Nanobody variants against a HIT family Ap4A hydrolase

The surface this nanobody covers is a helix face lying beside a pair of strands and their acidic connecting loop, with hydrophobic side chains bordered by charged ones. It belongs to a diadenosine tetraphosphate (Ap4A) hydrolase of the HIT family, from unclassified Candidatus Dependentiae.

Target sequence: MVRVMDIKNCIFCKIIAKEIPSDIILENDDILVIKDLHPKAPIHYLIIPKKHIVNIKELHDADLLNAAQIMIAARELSRKLSGDGSFRLIMNNGADSGQSVFHMHCHFLSGKKMLDF

Starting nanobody: EVQLVESGGGLVQPGGSLRLSCAASGFFISFFAMSWVRQAPGKGLEWIGRIRLSGKTNYNPSLKSLVTISRDNSKNTLYLQMNSLRAEDTATYYCAKGDYFYYSDDHFGNIDYWGQGTTVTVSS

In silico complex, binder last:
């Protein structure tokens, strides 16, 4: 049984459940796209699978379709951009790599020329 | 190019069953919400239901006991099974492709492509 306390404490799960208001950009039944609160580019979205999966390291085989939706969402977001549709995706896995919310999500950055990584 | 081609319509007696097919090309149906919609003669559009990327389904509550939506991803084909058909089920039935993004309660707002429809006539 999945522990209810882990889901109850997750800010993204609360947003998905409509328990906390948010500025949702786009969604469907399986994916949520919201603005990052502290944008690093003119367009800075978070692509969030609605199923609670901690991060890439914790993916089970049964969750691979949920993870694949990040790539599908990124493609569809890019088609809604003006210009050439350029973007950068960043996923942080683990606290030392910058993950602060332990619900898998991907940063979608666009709207400027990006620096080298 | 997106194409949706419905088939399997025709004349059926009341109480009968019918399975409609929708062959899709130009995209993979497994990556989009796919819907069935019908229009009875002289009436507006009636949403029947949707199958989501996950394979889970949502149905119009008034039709839920009479219909089943399924798909065969290897054939890129959507199906509508209808049972216990009545004269009021006479309509043109459309297959519809949704946008990847949609709101669950907006049944028509996410549809970006429609098939030409297949006509079902329920008559004794």
């Amino acid at each position: 049984m999945v522990r209810v306390m882990d889901i109850k404490n997750c800010i993204f799960c609360k947003i998905i459940a409509k328990e906390i208001p948010s500025d949702i950009i786009l969604e469907n039944d399986d994916i949520l796209v919201i603005k990052d609160l502290h944008p690093k580019a003119p367009i800075h979205y978070l692509i969030i699978p609605k199923k609670h999966i901690v991060n890439i390291k914790e993916l089970h085989d049964a969750d691979l379709l949920n993870a694949a939706q990040i790539m599908i969402a990124a493609r569809e977001l890019s088609r809604k951009l003006s210009g050439d549709g350029s973007f950068r995706l960043i996923m942080n896995n683990g606290a030392d790599s910058g993950q602060s919310v332990f619900h898998m999500h991907c940063h979608f950055l666009s709207g400027k020329k990006m620096l080298d990584f | 190019e997106v194409q949706l081609v419905e088939s399997g319509g025709g004349l059926v007696q009341p109480g009968g069953s019918l399975r409609l097919s929708c062959a899709a090309s130009g995209f993979f149906i497994s990556f989009f919400a796919m819907s069935w919609v019908r229009q009875a003669p002289g009436k507006g559009l009636e949403w029947i239901g949707r199958i989501r990327l996950s394979g889970k389904t949502n149905y119009n509550p008034s039709l839920k006991s009479l219909v089943t939506i399924s798909r065969d991803n290897s054939k890129n084909t959507l199906y509508l099974q209808m049972n216990s058909l009545r004269a009021e089920d006479t309509a043109t039935y459309y297959c519809a492709k949704g946008d990847y993004f949609y709101y669950s309660d907006d049944h028509f707002g996410n549809i970006d492509y429609w098939g030409q429809g297949t006509t079902v006539t329920v008559s004794s």

Every structure and binding effect here is computed rather than measured. Numbering is sequential along each chain and follows no antibody scheme.

At the start, the binder's CDR3 lays Tyr100, Phe101 and Tyr102 across the helix, strands and loop. In CDR1, Phe31 rests on target Ile72, and in CDR2, Arg52 forms a salt bridge with target Asp29. Each design is made from the best one so far, called the parent, and compared with it.

1. The thing to know about L53S+Y100H is that it greatly weakens the predicted interaction. In the parent, binder Leu53 lies against target Gln69, while binder Tyr100 hydrogen-bonds to Gln69 and covers target Ile31, Ile72, Ala73 and Glu76. The variant has no reliable modelled placement. Both replacements offer less hydrophobic surface, but their effects cannot be separated here.

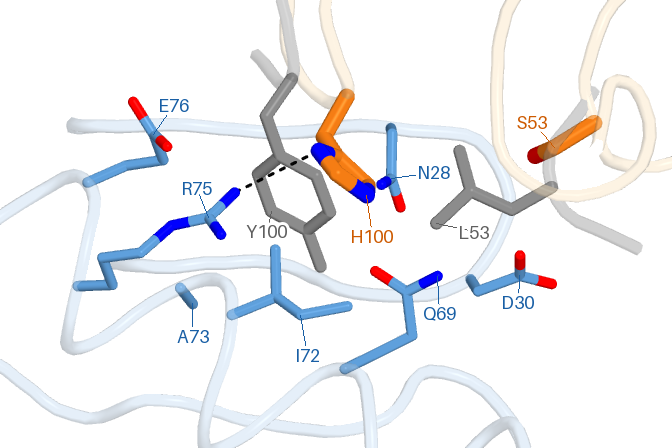
Y100H+L53S, with old side chains in gray, new ones in orange and target residues, including Asp30, Gln69 and Ile72, in blue. The close-ups each come from a single predicted structure, whose polar contacts are dashed; the description keeps to bonds found in a majority of the models.

2. Assessed for binding, L53W+F101N is predicted to hold the target far less strongly than the parent. Binder Phe101 normally sits among target Leu26, Ile31, Val33, Ala73 and Leu77, a greasy patch that probably suits asparagine poorly. Tryptophan also adds bulk near target Gln69, and with no dependable bound structure, either change could be responsible.

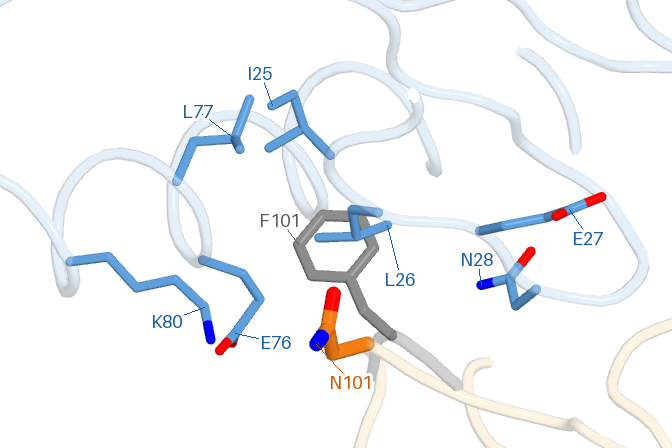
F101N beside target Leu26, Glu76, Leu77 and Lys80.

3. The S30M+F32Y variant's engagement with the target is expected to intensify, making it the new parent. In CDR1, Ser30 has no lasting contact, whereas Met30 reaches target Leu65. Binder Phe32 only grazes target Arg75 and Glu76, whereas Tyr32 hydrogen-bonds to Arg75. Either gain may explain the result, which comes although binder Phe101 and Tyr103 ease away from target Lys80 and Glu27, respectively.

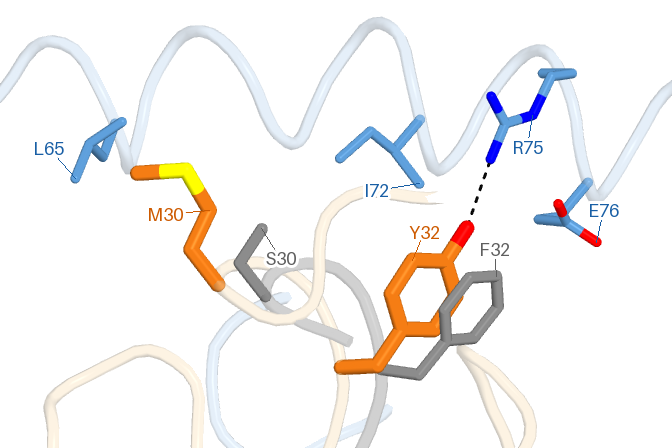
S30M+F32Y with target Leu65, Ile72, Arg75 and Glu76.

4. The main point about F101M is that it sharply weakens the modelled interaction. The parent's ring fits between the target's strands and helix, touching Leu26, Val33, Ala73 and Leu77, and the variant cannot be placed with confidence. Methionine is hydrophobic too, so the site seems to need shape and rigidity as well.

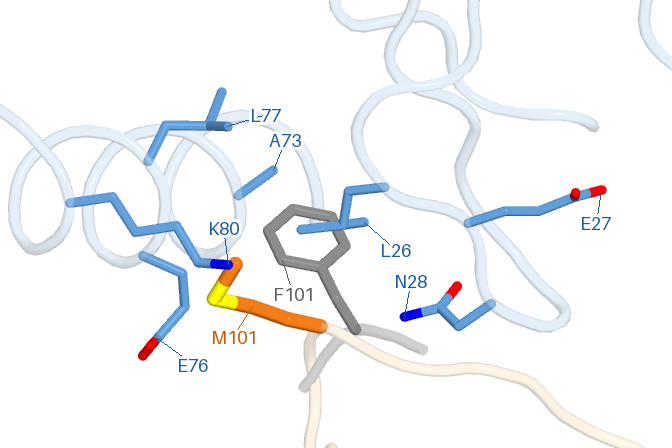
F101M near target Leu26, Ala73, Glu76 and Leu77.

5. When Y100H is assessed, its computed binding is far weaker than the parent's. Binder Tyr100 spans target Ile72, Ala73 and Glu76, and histidine yields no convincing complex, perhaps because its ring is smaller and more polar. This change is therefore damaging even without L53S.

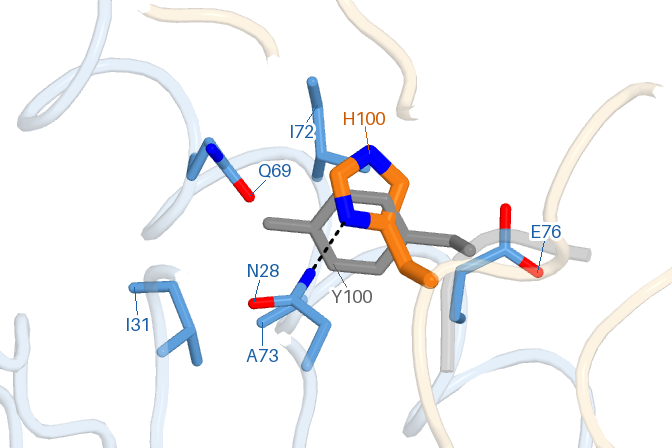
Y100H among target Ile31, Gln69, Ile72 and Ala73.

6. With F31I+F101V, predicted engagement fades badly. Binder Phe31 covers target Leu65, Gln69 and Ile72 in the parent, while Phe101 reaches the patch around target Val33. Smaller, branched side chains probably fill these places less well, though there is no trustworthy structure to show which loss matters more.

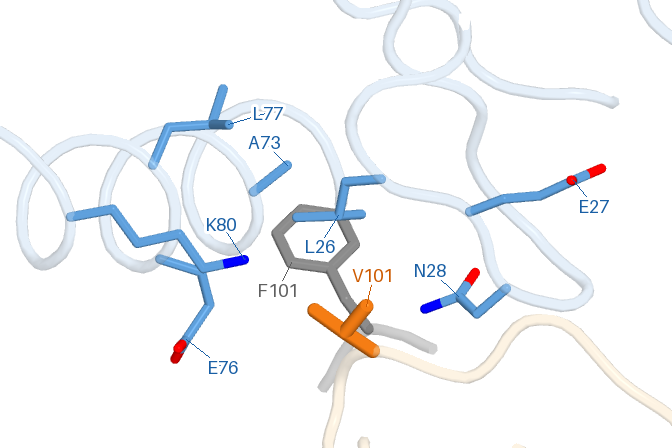
F101V facing target Leu26, Ala73 and Leu77.

7. What to know about Y32E is that it greatly weakens the predicted interaction. Binder Tyr32 hydrogen-bonds to target Arg75, and although glutamate could in principle pair with arginine, no settled binding mode emerges. It may be too short, or be repelled by neighbouring target Glu76.

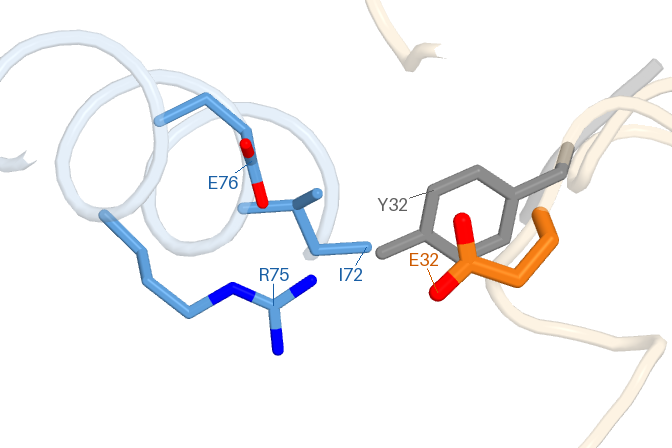
Y32E alongside target Ile72, Arg75 and Glu76.

8. Judged on modelled binding, L53H+F101I falls far below the parent. Binder Leu53 by now only brushes target Asp30 and Gln69, whereas Phe101 is well embedded between strands and helix. Losing that ring is a plausible cause, but the variant's placement is uncertain and histidine may contribute.

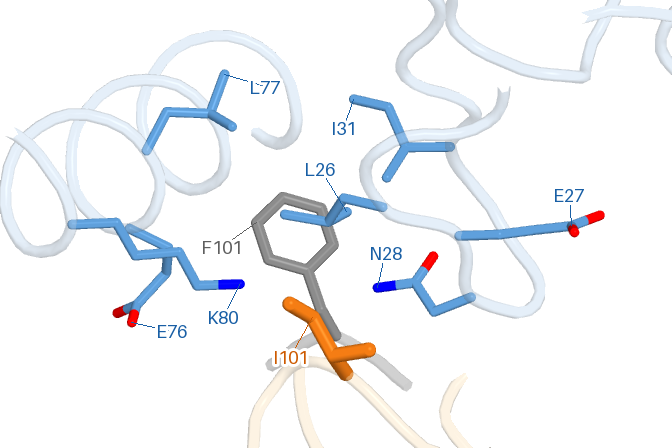
F101I with target Leu26, Ile31, Glu76 and Leu77.

9. The L53T variant's predicted engagement intensifies, and the change is carried forward. Leucine's glancing contact with target Asp30 and Gln69 gives way to a hydrogen bond from Thr53 to Asp30. A short side chain bearing a hydroxyl appears better matched to this acidic loop.

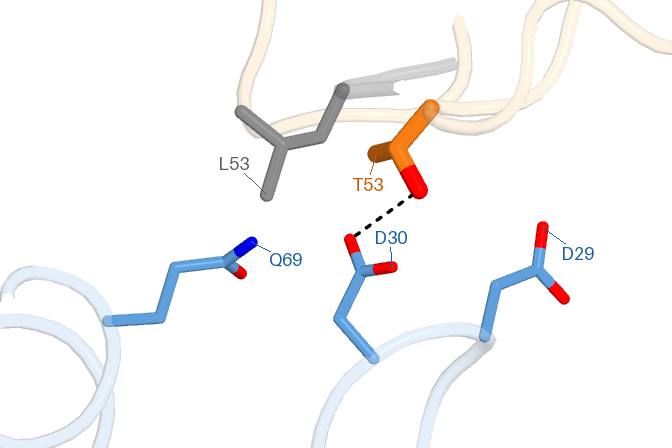
L53T next to target Asp29, Asp30 and Gln69.

10. The thing to know about Y100F+G109K is that it strengthens the computed interaction, so both changes join the parent. Binder Phe100 gives up tyrosine's hydrogen bonds to target Gln69, but nestles against that residue and Ile31, keeping its backbone bond to target Asn28. Binder Phe31 picks up target Ala68, while Phe101 loses target Leu77. Position 109 in CDR3 makes no persistent contact before or after. Closer hydrophobic packing is a reasonable reading, but neither change is tested alone.

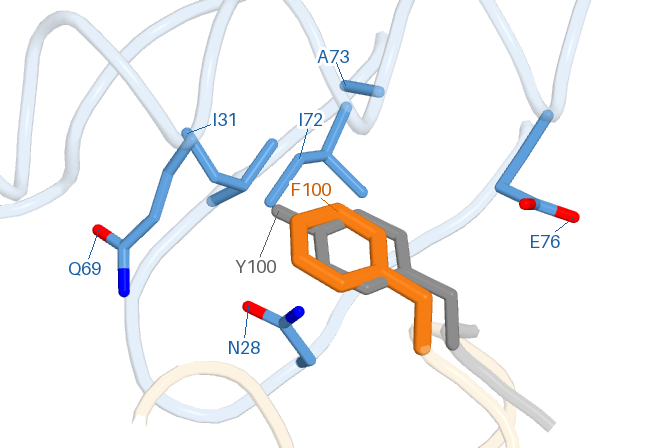
Y100F surrounded by target Asn28, Ile31, Gln69 and Ile72.

11. Assessed against this parent, F100N+F101K is predicted to bind far less strongly. The binder's adjacent rings cover target Leu26, Ile31, Val33, Ile72 and Ala73, and their replacements give no credible complex. Burying an amide and a charge there would probably be costly.

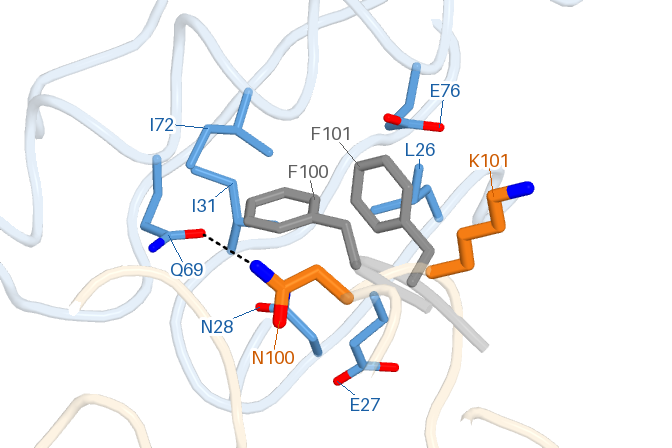
F100N+F101K opposite target Leu26, Ile31, Ile72 and Glu76.

12. The Y32L+Y102F variant's engagement is expected to fade. Binder Leu32 loses the hydrogen bond to target Arg75. Binder Tyr102 lies on target Leu26 and Lys80 in this parent, whereas Phe102 moves to Asn28 and Asp29, retaining the backbone pairing with target Glu27. Binder Phe100 also slips off target Ile31 and Gln69. Either missing hydroxyl, or the lost ring at 32, could matter.

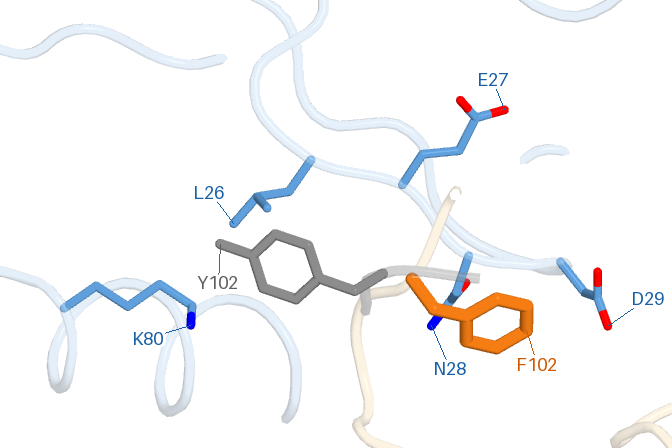
Y102F near target Leu26, Glu27, Asp29 and Lys80.

13. The main point about F101L+Y102E is that it severely weakens the modelled interaction. Both parent rings touch target Leu26, and without them the binder has no reliable placement. Leucine may underfill the hydrophobic patch, and glutamate brings negative charge toward target Glu27 and Asp29, but neither explanation is isolated.

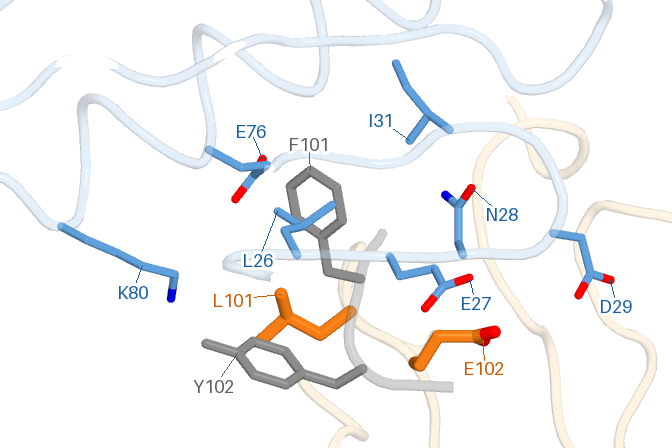
F101L+Y102E beside target Leu26, Glu27, Asp29 and Lys80.

14. When F31P+Y103F is assessed, its predicted binding is far weaker than the parent's. Binder Phe31 stretches over target Leu65, Ala68, Gln69 and Ile72, of which proline keeps only Ile72. Binder position 103 loses a faint touch on target Glu27, and Phe100 loses target Ile31, although Arg52 settles against target Asp29. Reduced helix coverage is a likely factor, though the changes come together.

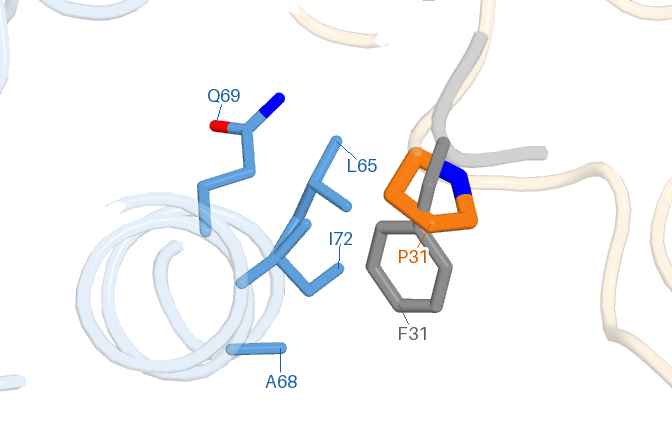
F31P over target Leu65, Ala68, Gln69 and Ile72.

15. With F101I alone, computed engagement fades. Isoleucine keeps target Leu26 but no longer reaches Glu27, Val33, Ala73 or Glu76, and binder Phe31 loses target Gln69. The branched side chain apparently cannot bridge strands and helix. The drop is milder than for L53H+F101I, but the parents differ too.

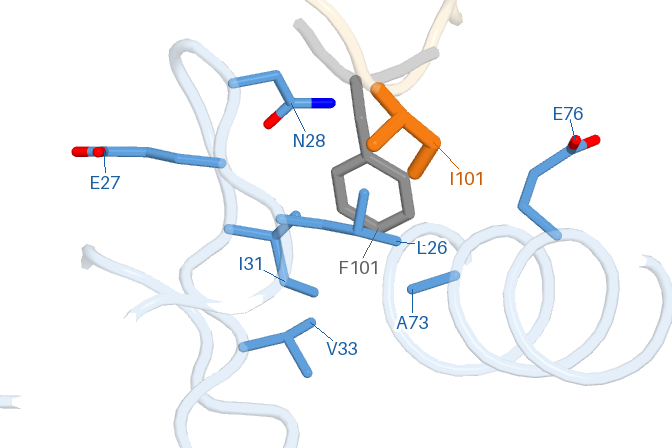
F101I among target Leu26, Val33, Ala73 and Glu76.

16. What to know about T53Y is that it greatly weakens the predicted interaction. Binder Tyr53 lies against target Asp30, Leu65 and Gln69 and hydrogen-bonds to the backbone of target Asn66, while binder Arg52 gains packing with target Asp29. These added contacts do not explain the drop. Losing threonine's hydrogen bond to Asp30 may be part of it.

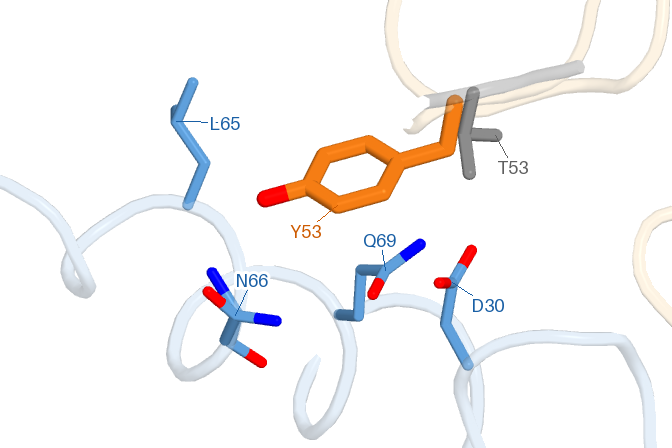
T53Y with target Asp30, Leu65, Asn66 and Gln69.

17. Judged on modelled binding, F100P holds the target far less strongly than the parent. Proline retains the backbone bond to target Asn28 and contact with Glu76, but leaves Ile31, Gln69, Ile72 and Ala73. Binder Phe31 loses target Gln69, Phe101 loses target Val33, and Tyr102 loses its backbone pairing with target Glu27. This suggests that proline distorts CDR3 as well as removing an aromatic ring.

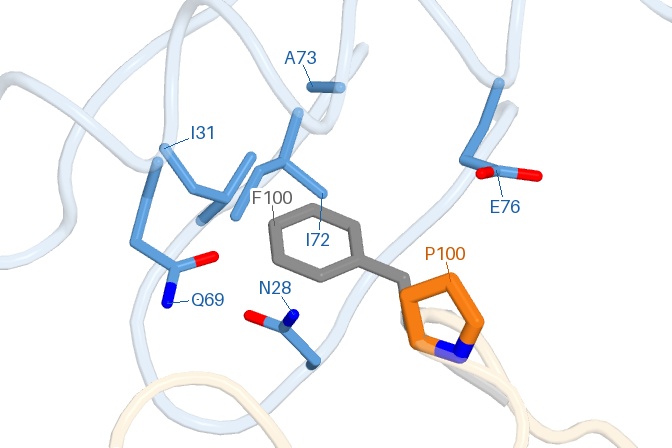
F100P facing target Asn28, Ile31, Ile72 and Glu76.

The best of the series is design 10, which carries S30M+F32Y+L53T+Y100F+G109K. It is predicted to bind far better than the start, with moderate confidence in the modelled interface.

Final nanobody: EVQLVESGGGLVQPGGSLRLSCAASGFFIMFYAMSWVRQAPGKGLEWIGRIRTSGKTNYNPSLKSLVTISRDNSKNTLYLQMNSLRAEDTATYYCAKGDFFYYSDDHFKNIDYWGQGTTVTVSS

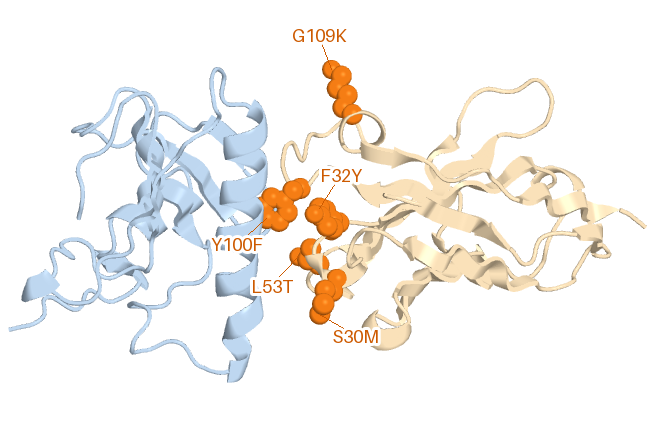
The whole final complex, with the target pale blue, the binder pale orange and side chains that differ from the start as orange spheres.

For this target, the predictions favor an aromatic core on the binder: Phe100 and Phe101 spanning the hydrophobic surface between helix and strands, Phe31 along the helix, and Tyr102 beside target Leu26 with its backbone paired to Glu27. Around that core they favor Tyr32 toward target Arg75 and a small hydrogen-bonding residue, Thr53, toward target Asp30. Binder Met30 on target Leu65, the salt bridge from binder Arg52 to target Asp29, and binder Lys109 are present, but their individual worth is untested.

The predictions argue against small or polar residues at binder position 100, nonaromatic substitutes at 101 even when hydrophobic, proline at the core positions, glutamate at 32, and a bulky ring at 53, even one that touches more of the target.